# Substitutions in a minibinder against a streptococcal nucleotide-binding domain-containing protein

The target, a Streptococcus nucleotide-binding domain-containing protein or possibly one domain of it: MIKDVSIKTSYLHKGFRWKDIKSGTILNKHGSLKFEVQASGLQDYDIWWQVTNTGREAELANSLRGDFYGSELVEGRRVRKESTLYTGRHYVEAYLVKNGVCYGKSNPFEIIITDKFSIDFVR

The starting 94-residue minibinder: NLPNPDEEDVKGLELVKTFVREDKDGNRYRLEVYKGIEDPNRVKLILISEDGLVFIRTYLSEKEFERFLKKLEKYVSKNPSADELIFFIVEQLQ

Co-folded model of the target and the binder:
Amino acid sequence: MIKDVSIKTSYLHKGFRWKDIKSGTILNKHGSLKFEVQASGLQDYDIWWQVTNTGREAELANSLRGDFYGSELVEGRRVRKESTLYTGRHYVEAYLVKNGVCYGKSNPFEIIITDKFSIDFVR
Amino acid sequence: NLPNPDEEDVKGLELVKTFVREDKDGNRYRLEVYKGIEDPNRVKLILISEDGLVFIRTYLSEKEFERFLKKLEKYVSKNPSADELIFFIVEQLQ
């Protein structure tokens, strides 16, 4: 059975405030991203993250050999942190894995990084 | 009741345009558009809502700024939410 898996993403620039963002949002360089999986029964699974840079052409079916990263535990929640270092389009996908078997995969979460403007969520 | 930017937030900038809007749910916001006094290509937008302030800074030539303002005025007339307006602005500046 394939589980319904999605990604919740928050963005922070210059230490102002975290802002929840949608896939395809355009962001500043030198910010921080925090990704968290949304799915039922997460405690039964390992969470692996695949990060694909602009110009990556690996197909999803073959991408288990791409750049994969584990999760970080923050306040009892498993998250993936990334920095917005380079301009371009980047994709993040999450996989739920148990005993070497994938039970769910998120749609790609698209991040577009620009240096043409800065945006800061200030309070 | 929306807060104003601090003097430091707008230091060296001249206010060019203000939009006061209310989304479909009745949430008020204000968008202020600034240009640099010493460098008129310097542009800062400040969106003010109950969630706080959002700063968007860029550089636009005079011609680019005129085109941007025309698109912004047209979009704002459709009464977008503050988040919709932010996404529209960043799309235009990308």

The site comprised the target's C-terminal strand, Ser118 to Arg123, nearby Ile112, and loop residues including Arg17, Lys19, Lys22 to Ile26, Lys116 and Phe117. The binder's fourth strand paired with that strand through backbone hydrogen bonds, while its second helix lay against the loops.

All structures and outcomes here were computed, so every statement about binding is a prediction rather than a measurement. Each variant was built on and compared with the reference, the best design up to that point, beginning with the starting design. Substituted residues always belong to the binder, and their contact partners to the target.

## Phe55Met/Leu93Met

Phe55, on the binder's pairing strand, hydrogen-bonded through its backbone to Asp120 and packed against Val122. Leu93, on the second helix, rested on Phe117. With methionine at both positions, predicted binding was weaker. The model could not place this variant reliably; flexible methionines may have filled these hydrophobic sites less well.

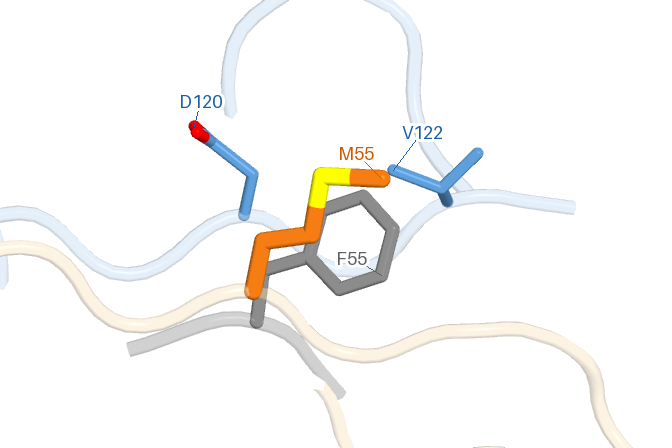
Phe55Met beside target Asp120 and Val122, with the old side chain gray, the new one orange and target residues blue. These views use one predicted model apiece and draw its polar contacts as dashes; the description keeps to bonds found in a majority of the models.

## Phe55Gly/Val90Pro

This variant removed the ring that met Val122 and replaced helical Val90, which touched Ile26 and Phe117. It ranked worse, with no dependable binding arrangement. Glycine tends to loosen strands and proline disrupts helices, so either could have been responsible.

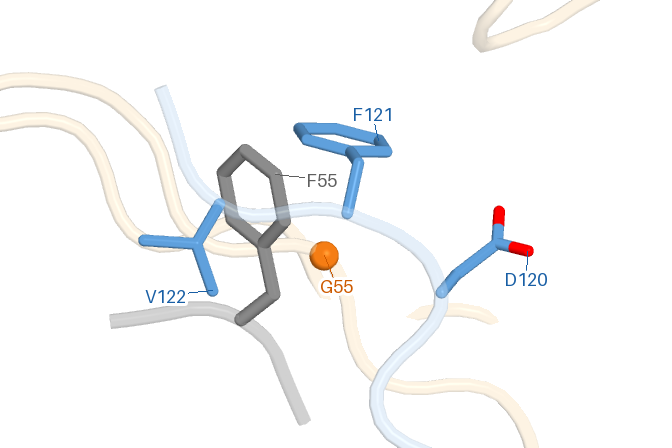
Phe55Gly with target Asp120, Phe121 and Val122.

## Gly52His

Gly52, at the start of the pairing strand, only grazed Arg17, Val122 and Arg123. Histidine left predicted binding about the same and was not kept. It merely brushed Arg123, and new target contacts from binder Ser49 and Leu53 brought no evident gain.

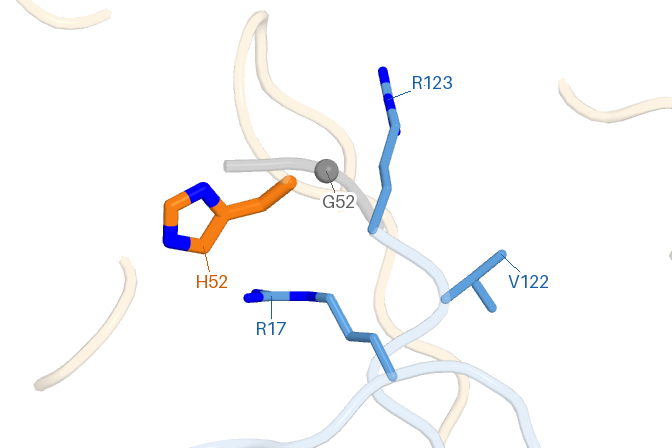
Gly52His near target Arg17, Val122 and Arg123.

## Phe55Lys

Here the ring lying against Val122 was exchanged for a positively charged chain. The substitution was predicted to destabilize the complex, and the binder's position became uncertain. Because it came alone, it showed that position 55 mattered, probably by supplying a hydrophobic partner for the valine.

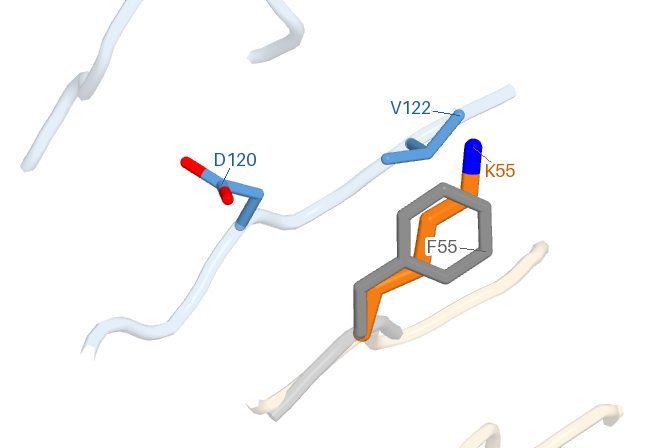
Phe55Lys, overlaid on the reference's pose, with target Asp120 and Val122.

## Phe55Leu/Leu93Lys

These substitutions altered the residues covering Val122 and Phe117, respectively. Predicted binding was far weaker, and no trustworthy complex emerged. A smaller side chain on the strand and a charge beside Phe117 may both have cost hydrophobic packing.

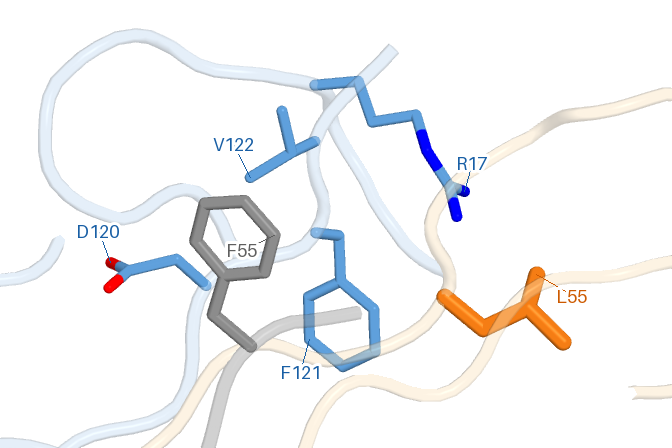
Phe55Leu, superimposed on the reference's pose, near target Arg17, Asp120, Phe121 and Val122.

## Phe55Gly/Glu62Lys

Removal of the ring against Val122 was combined with a charge reversal at Glu62, a first-helix residue without steady target contact. By the model, this variant was less likely to bind. Its placement was unresolved, but losing Phe55 seemed the likelier cause.

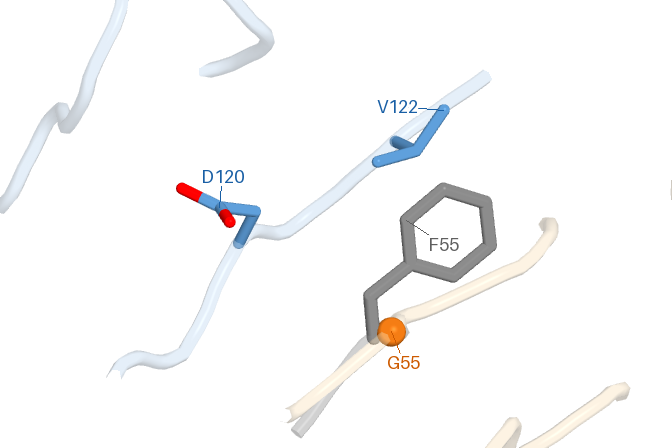
Phe55Gly, laid onto the reference's pose, with target Asp120 and Val122.

## Arg57Phe/Glu91Tyr

Strand residue Arg57 paired its backbone with Ser118 and formed a salt bridge with Asp120, although it also lay near the like-charged Lys14. Helical Glu91 touched Ile26. The two aromatic replacements were predicted to impair binding. With no reliable structure, neither ring could be singled out.

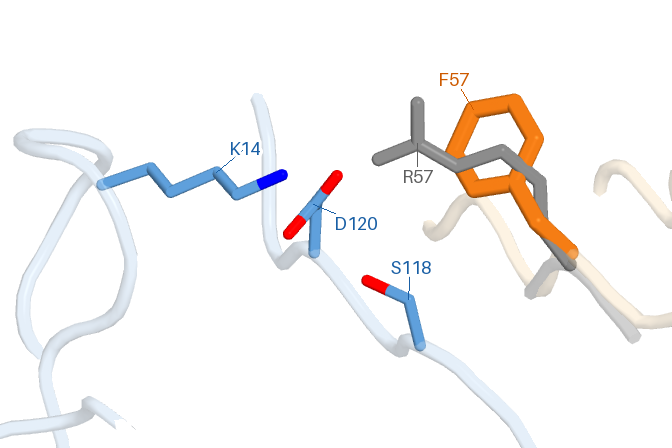
Arg57Phe near target Lys14, Ser118 and Asp120.

## Leu53Lys

Leu53 joined the strand pairing through a backbone hydrogen bond to Val122. The lysine variant ranked worse and found no well-defined position on the target. Lysine could have made the same backbone bond, so its side chain was the likely problem, perhaps a poor match for the nonpolar valine and nearby arginines.

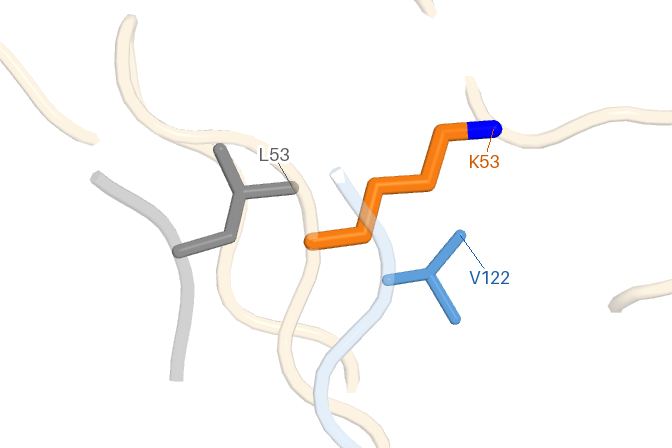
Leu53Lys beside target Val122.

## Val54Ile/Ile56Ala

Val54 and Ile56 projected from the same face of the binder's strand onto Ile119, with Val54 also reaching Phe121. Enlarging one and shrinking the other weakened predicted binding. The model settled on no clear complex; crowding at 54 or a cavity at 56 could explain the loss.

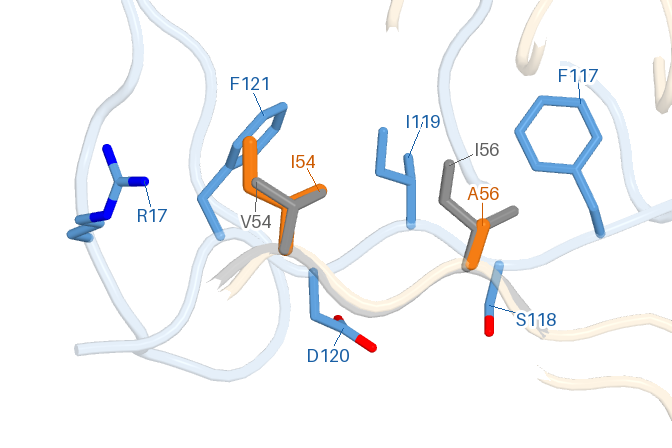
Val54Ile/Ile56Ala, overlaid on the reference's pose, with target Arg17 and Phe117 to Phe121.

## Asp51Glu/Val90Ala

Asp51, in the loop before the pairing strand, scarcely reached Arg17 and Arg123, while Val90 packed on Ile26 and Phe117. This pair was predicted to stabilize the complex and became the reference. Glu51 lay against Arg17 and formed salt bridges with Arg17 and Lys19, and Ala90 still touched Phe117. Glutamate's extra methylene plausibly brought its charge within reach, though alanine's contribution was not isolated.

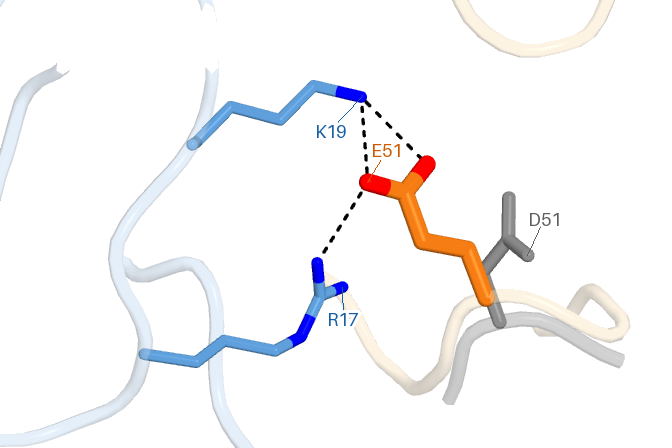
Asp51Glu with target Arg17 and Lys19.

## Glu51Met/Leu53Glu

Glu51 bridged Arg17 and Lys19, and Leu53 bonded to the Val122 backbone. Moving the acid from 51 to 53 gave a variant that ranked far worse. Glu53 kept the backbone bond, but Met51 made no salt bridges, and binder Asp9 lost its own with Arg123. An acid at 53 apparently could not stand in for one at 51.

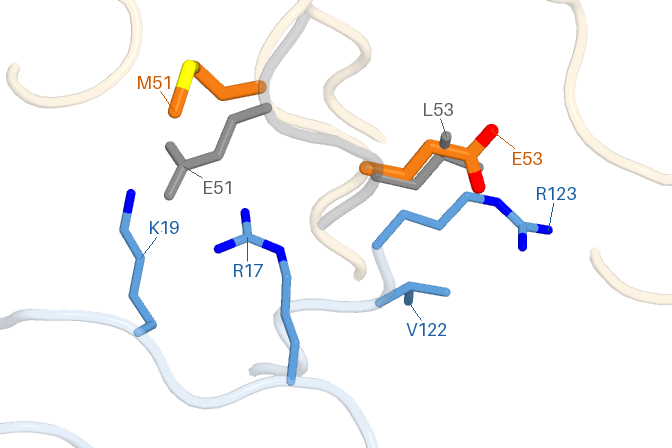
Glu51Met/Leu53Glu among target Arg17, Lys19, Val122 and Arg123.

## Glu51Pro/Gln94Thr

Alongside the salt-bridging Glu51, this variant replaced terminal Gln94, which touched Ile26 and hydrogen-bonded to Thr114. Predicted binding was weaker. Pro51 made a backbone hydrogen bond to Arg123 but no salt bridges, and the shorter Thr94 kept only the Ile26 contact. Binder Asp6 and Asp9 also lost their bridges to Arg123. These polar losses probably outweighed new packing by binder Leu53 and Ile86.

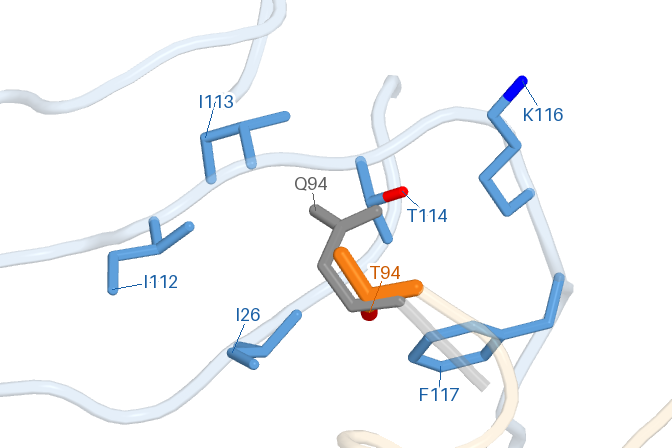
Gln94Thr near target Ile26, Ile112, Thr114 and Phe117.

## Gly52Trp/Leu53Val

Gly52 had little contact with Arg17 or Arg123, and Leu53 paired with Val122. The substitutions were predicted to destabilize the complex. Trp52 packed on Phe121 and Val53 on Val122 and Arg123, and the binder's second helix gained contacts with Trp18 and Gly24. However, binder Glu51 and Asp83 lost their salt bridges to Lys19, as did Asp9 to Arg123, suggesting that the added packing came at the expense of charge pairing.

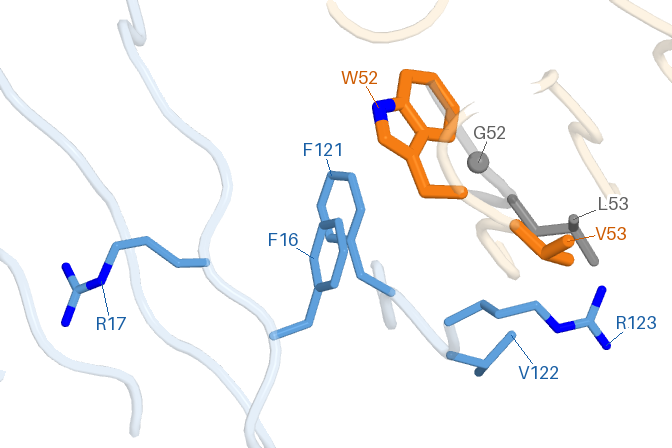
Gly52Trp/Leu53Val with target Phe16, Arg17 and Phe121 to Arg123.

## Glu91His

In the reference, helical Glu91 only skimmed Ile26. Histidine was predicted to improve binding, and this variant became the new reference. His91 packed against Ile26 and hydrogen-bonded to the Gly24 backbone, while binder Phe87 gained contact with Gly24. A ring that can also donate a hydrogen bond seemed well suited to this partly nonpolar loop.

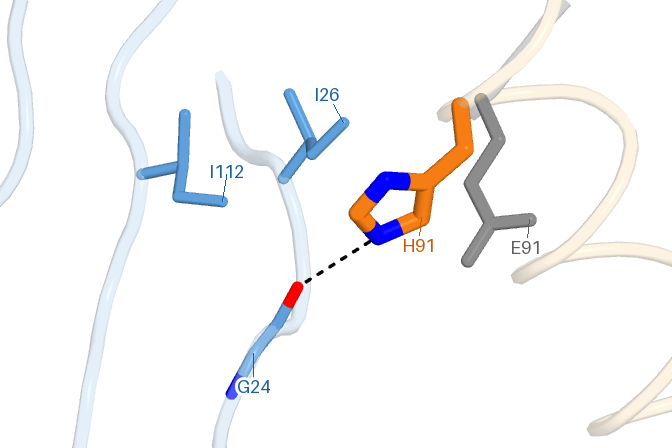
Glu91His beside target Gly24, Ile26 and Ile112.

## Ile86Met

Ile86, on the second helix, lay at the edge of contact with Ile119. The methionine variant ranked about the same, so the reference stood. Met86 reached both Ile119 and Phe121, but the contacts did not explain why this brought no gain.

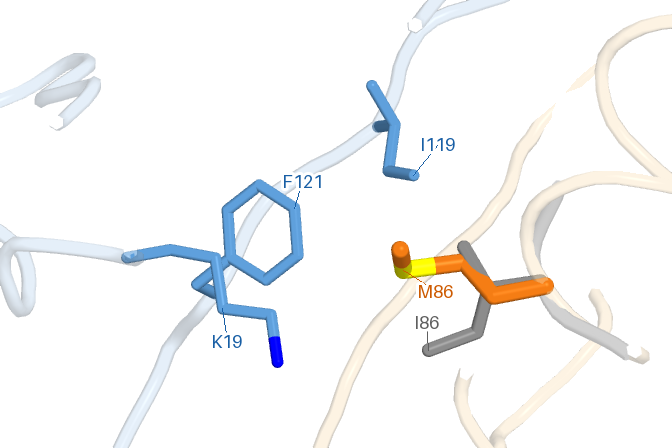
Ile86Met with target Lys19, Ile119 and Phe121.

## Phe55Thr/Phe87Gln

Phe55 covered Val122, and helical Phe87 lay across Lys22, Gly24 and Thr25. Without both rings, the binder was far less likely to bind, by the model. Thr55 retained the backbone bond to Asp120 but lost the Val122 packing. Gln87 touched Thr25 and hydrogen-bonded to the Ile26 backbone, covering less of the loop. Binder Glu51 and Leu53 also lost bonds to Arg17, so the smaller polar residues may have loosened the wider interface.

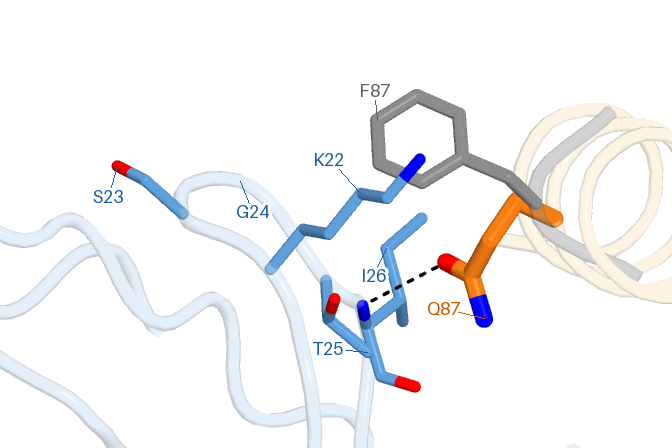
Phe87Gln along the target loop from Lys22 to Ile26.

## Glu51Tyr

Glu51 both packed against and formed salt bridges with Arg17 and Lys19. Tyrosine was predicted to impair binding. It hardly touched Arg17 or Arg123, and binder Leu53 lost its backbone hydrogen bond to Arg17. This single substitution gave the clearest evidence for the value of glutamate here.

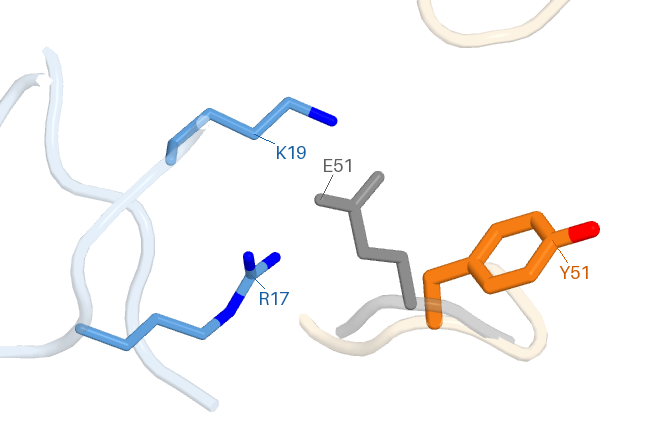
Glu51Tyr near target Arg17 and Lys19.

## Arg57Met/Ile86Val

Arg57 hydrogen-bonded to Ser118 and formed a salt bridge with Asp120 while sitting close to Lys14; Ile86 grazed Ile119. Predicted binding was stronger, and both substitutions were kept. Met57 preserved the backbone pairing with Ser118, and Val86 remained marginal. Relief of repulsion from Lys14 may have outweighed the lost salt bridge, but neither substitution was tested alone. The earlier Phe57 variant had also removed that charge and ranked worse, so side-chain shape or its accompanying Tyr91 presumably mattered too.

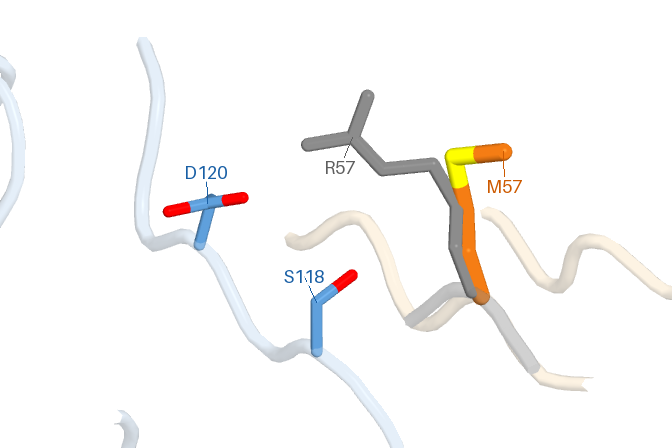
Arg57Met with target Ser118 and Asp120.

## The final design

This last variant was the best overall. It carried Asp51Glu/Arg57Met/Ile86Val/Val90Ala/Glu91His, ranked far better than the start and had a confidently modelled interface.

Its sequence: NLPNPDEEDVKGLELVKTFVREDKDGNRYRLEVYKGIEDPNRVKLILISEEGLVFIMTYLSEKEFERFLKKLEKYVSKNPSADELVFFIAHQLQ

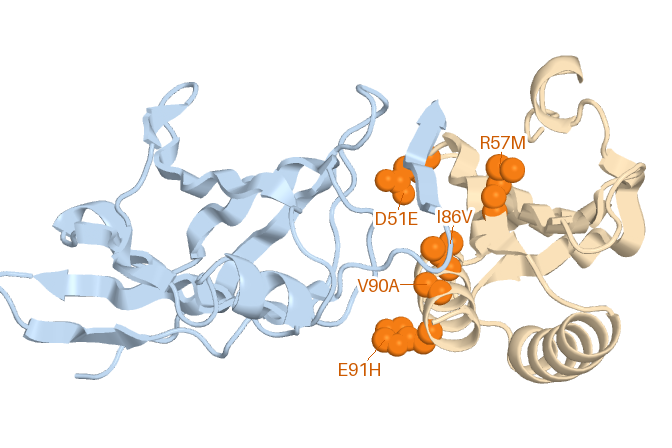
The final complex, with the target pale blue, the binder pale orange and the side chains that differ from the start as orange spheres.

## What the target wanted from a binder

The predictions favored a binder strand at positions 53 to 58, paired with the target's C-terminal strand and largely hydrophobic. Val54 and Ile56 covered target Ile119, Val54 also met Phe121, and Phe55 lay against Val122. Every variant replacing Phe55 or Leu53 ranked worse, although only the lysines were tested alone. Position 57 needed its backbone pairing but could do without its salt bridge.

Around that strand, the predictions favored acids facing the target's basic residues: Glu51 toward Arg17 and Lys19, Asp83 toward Lys19, and Asp6 and Asp9 toward Arg123. On the helix, the best design placed aromatic Phe87 and hydrogen-bonding His91 against the target's Lys22 to Ile26 loop, with small Ala90 and hydrophobic Leu93 against Phe117.

The predictions argued against lysine at 53 or 55 and uncharged replacements at 51. Extra bulk at 52 or extra reach at 86 brought no predicted benefit, and variants that gained packing while losing the surrounding salt bridges ranked worse.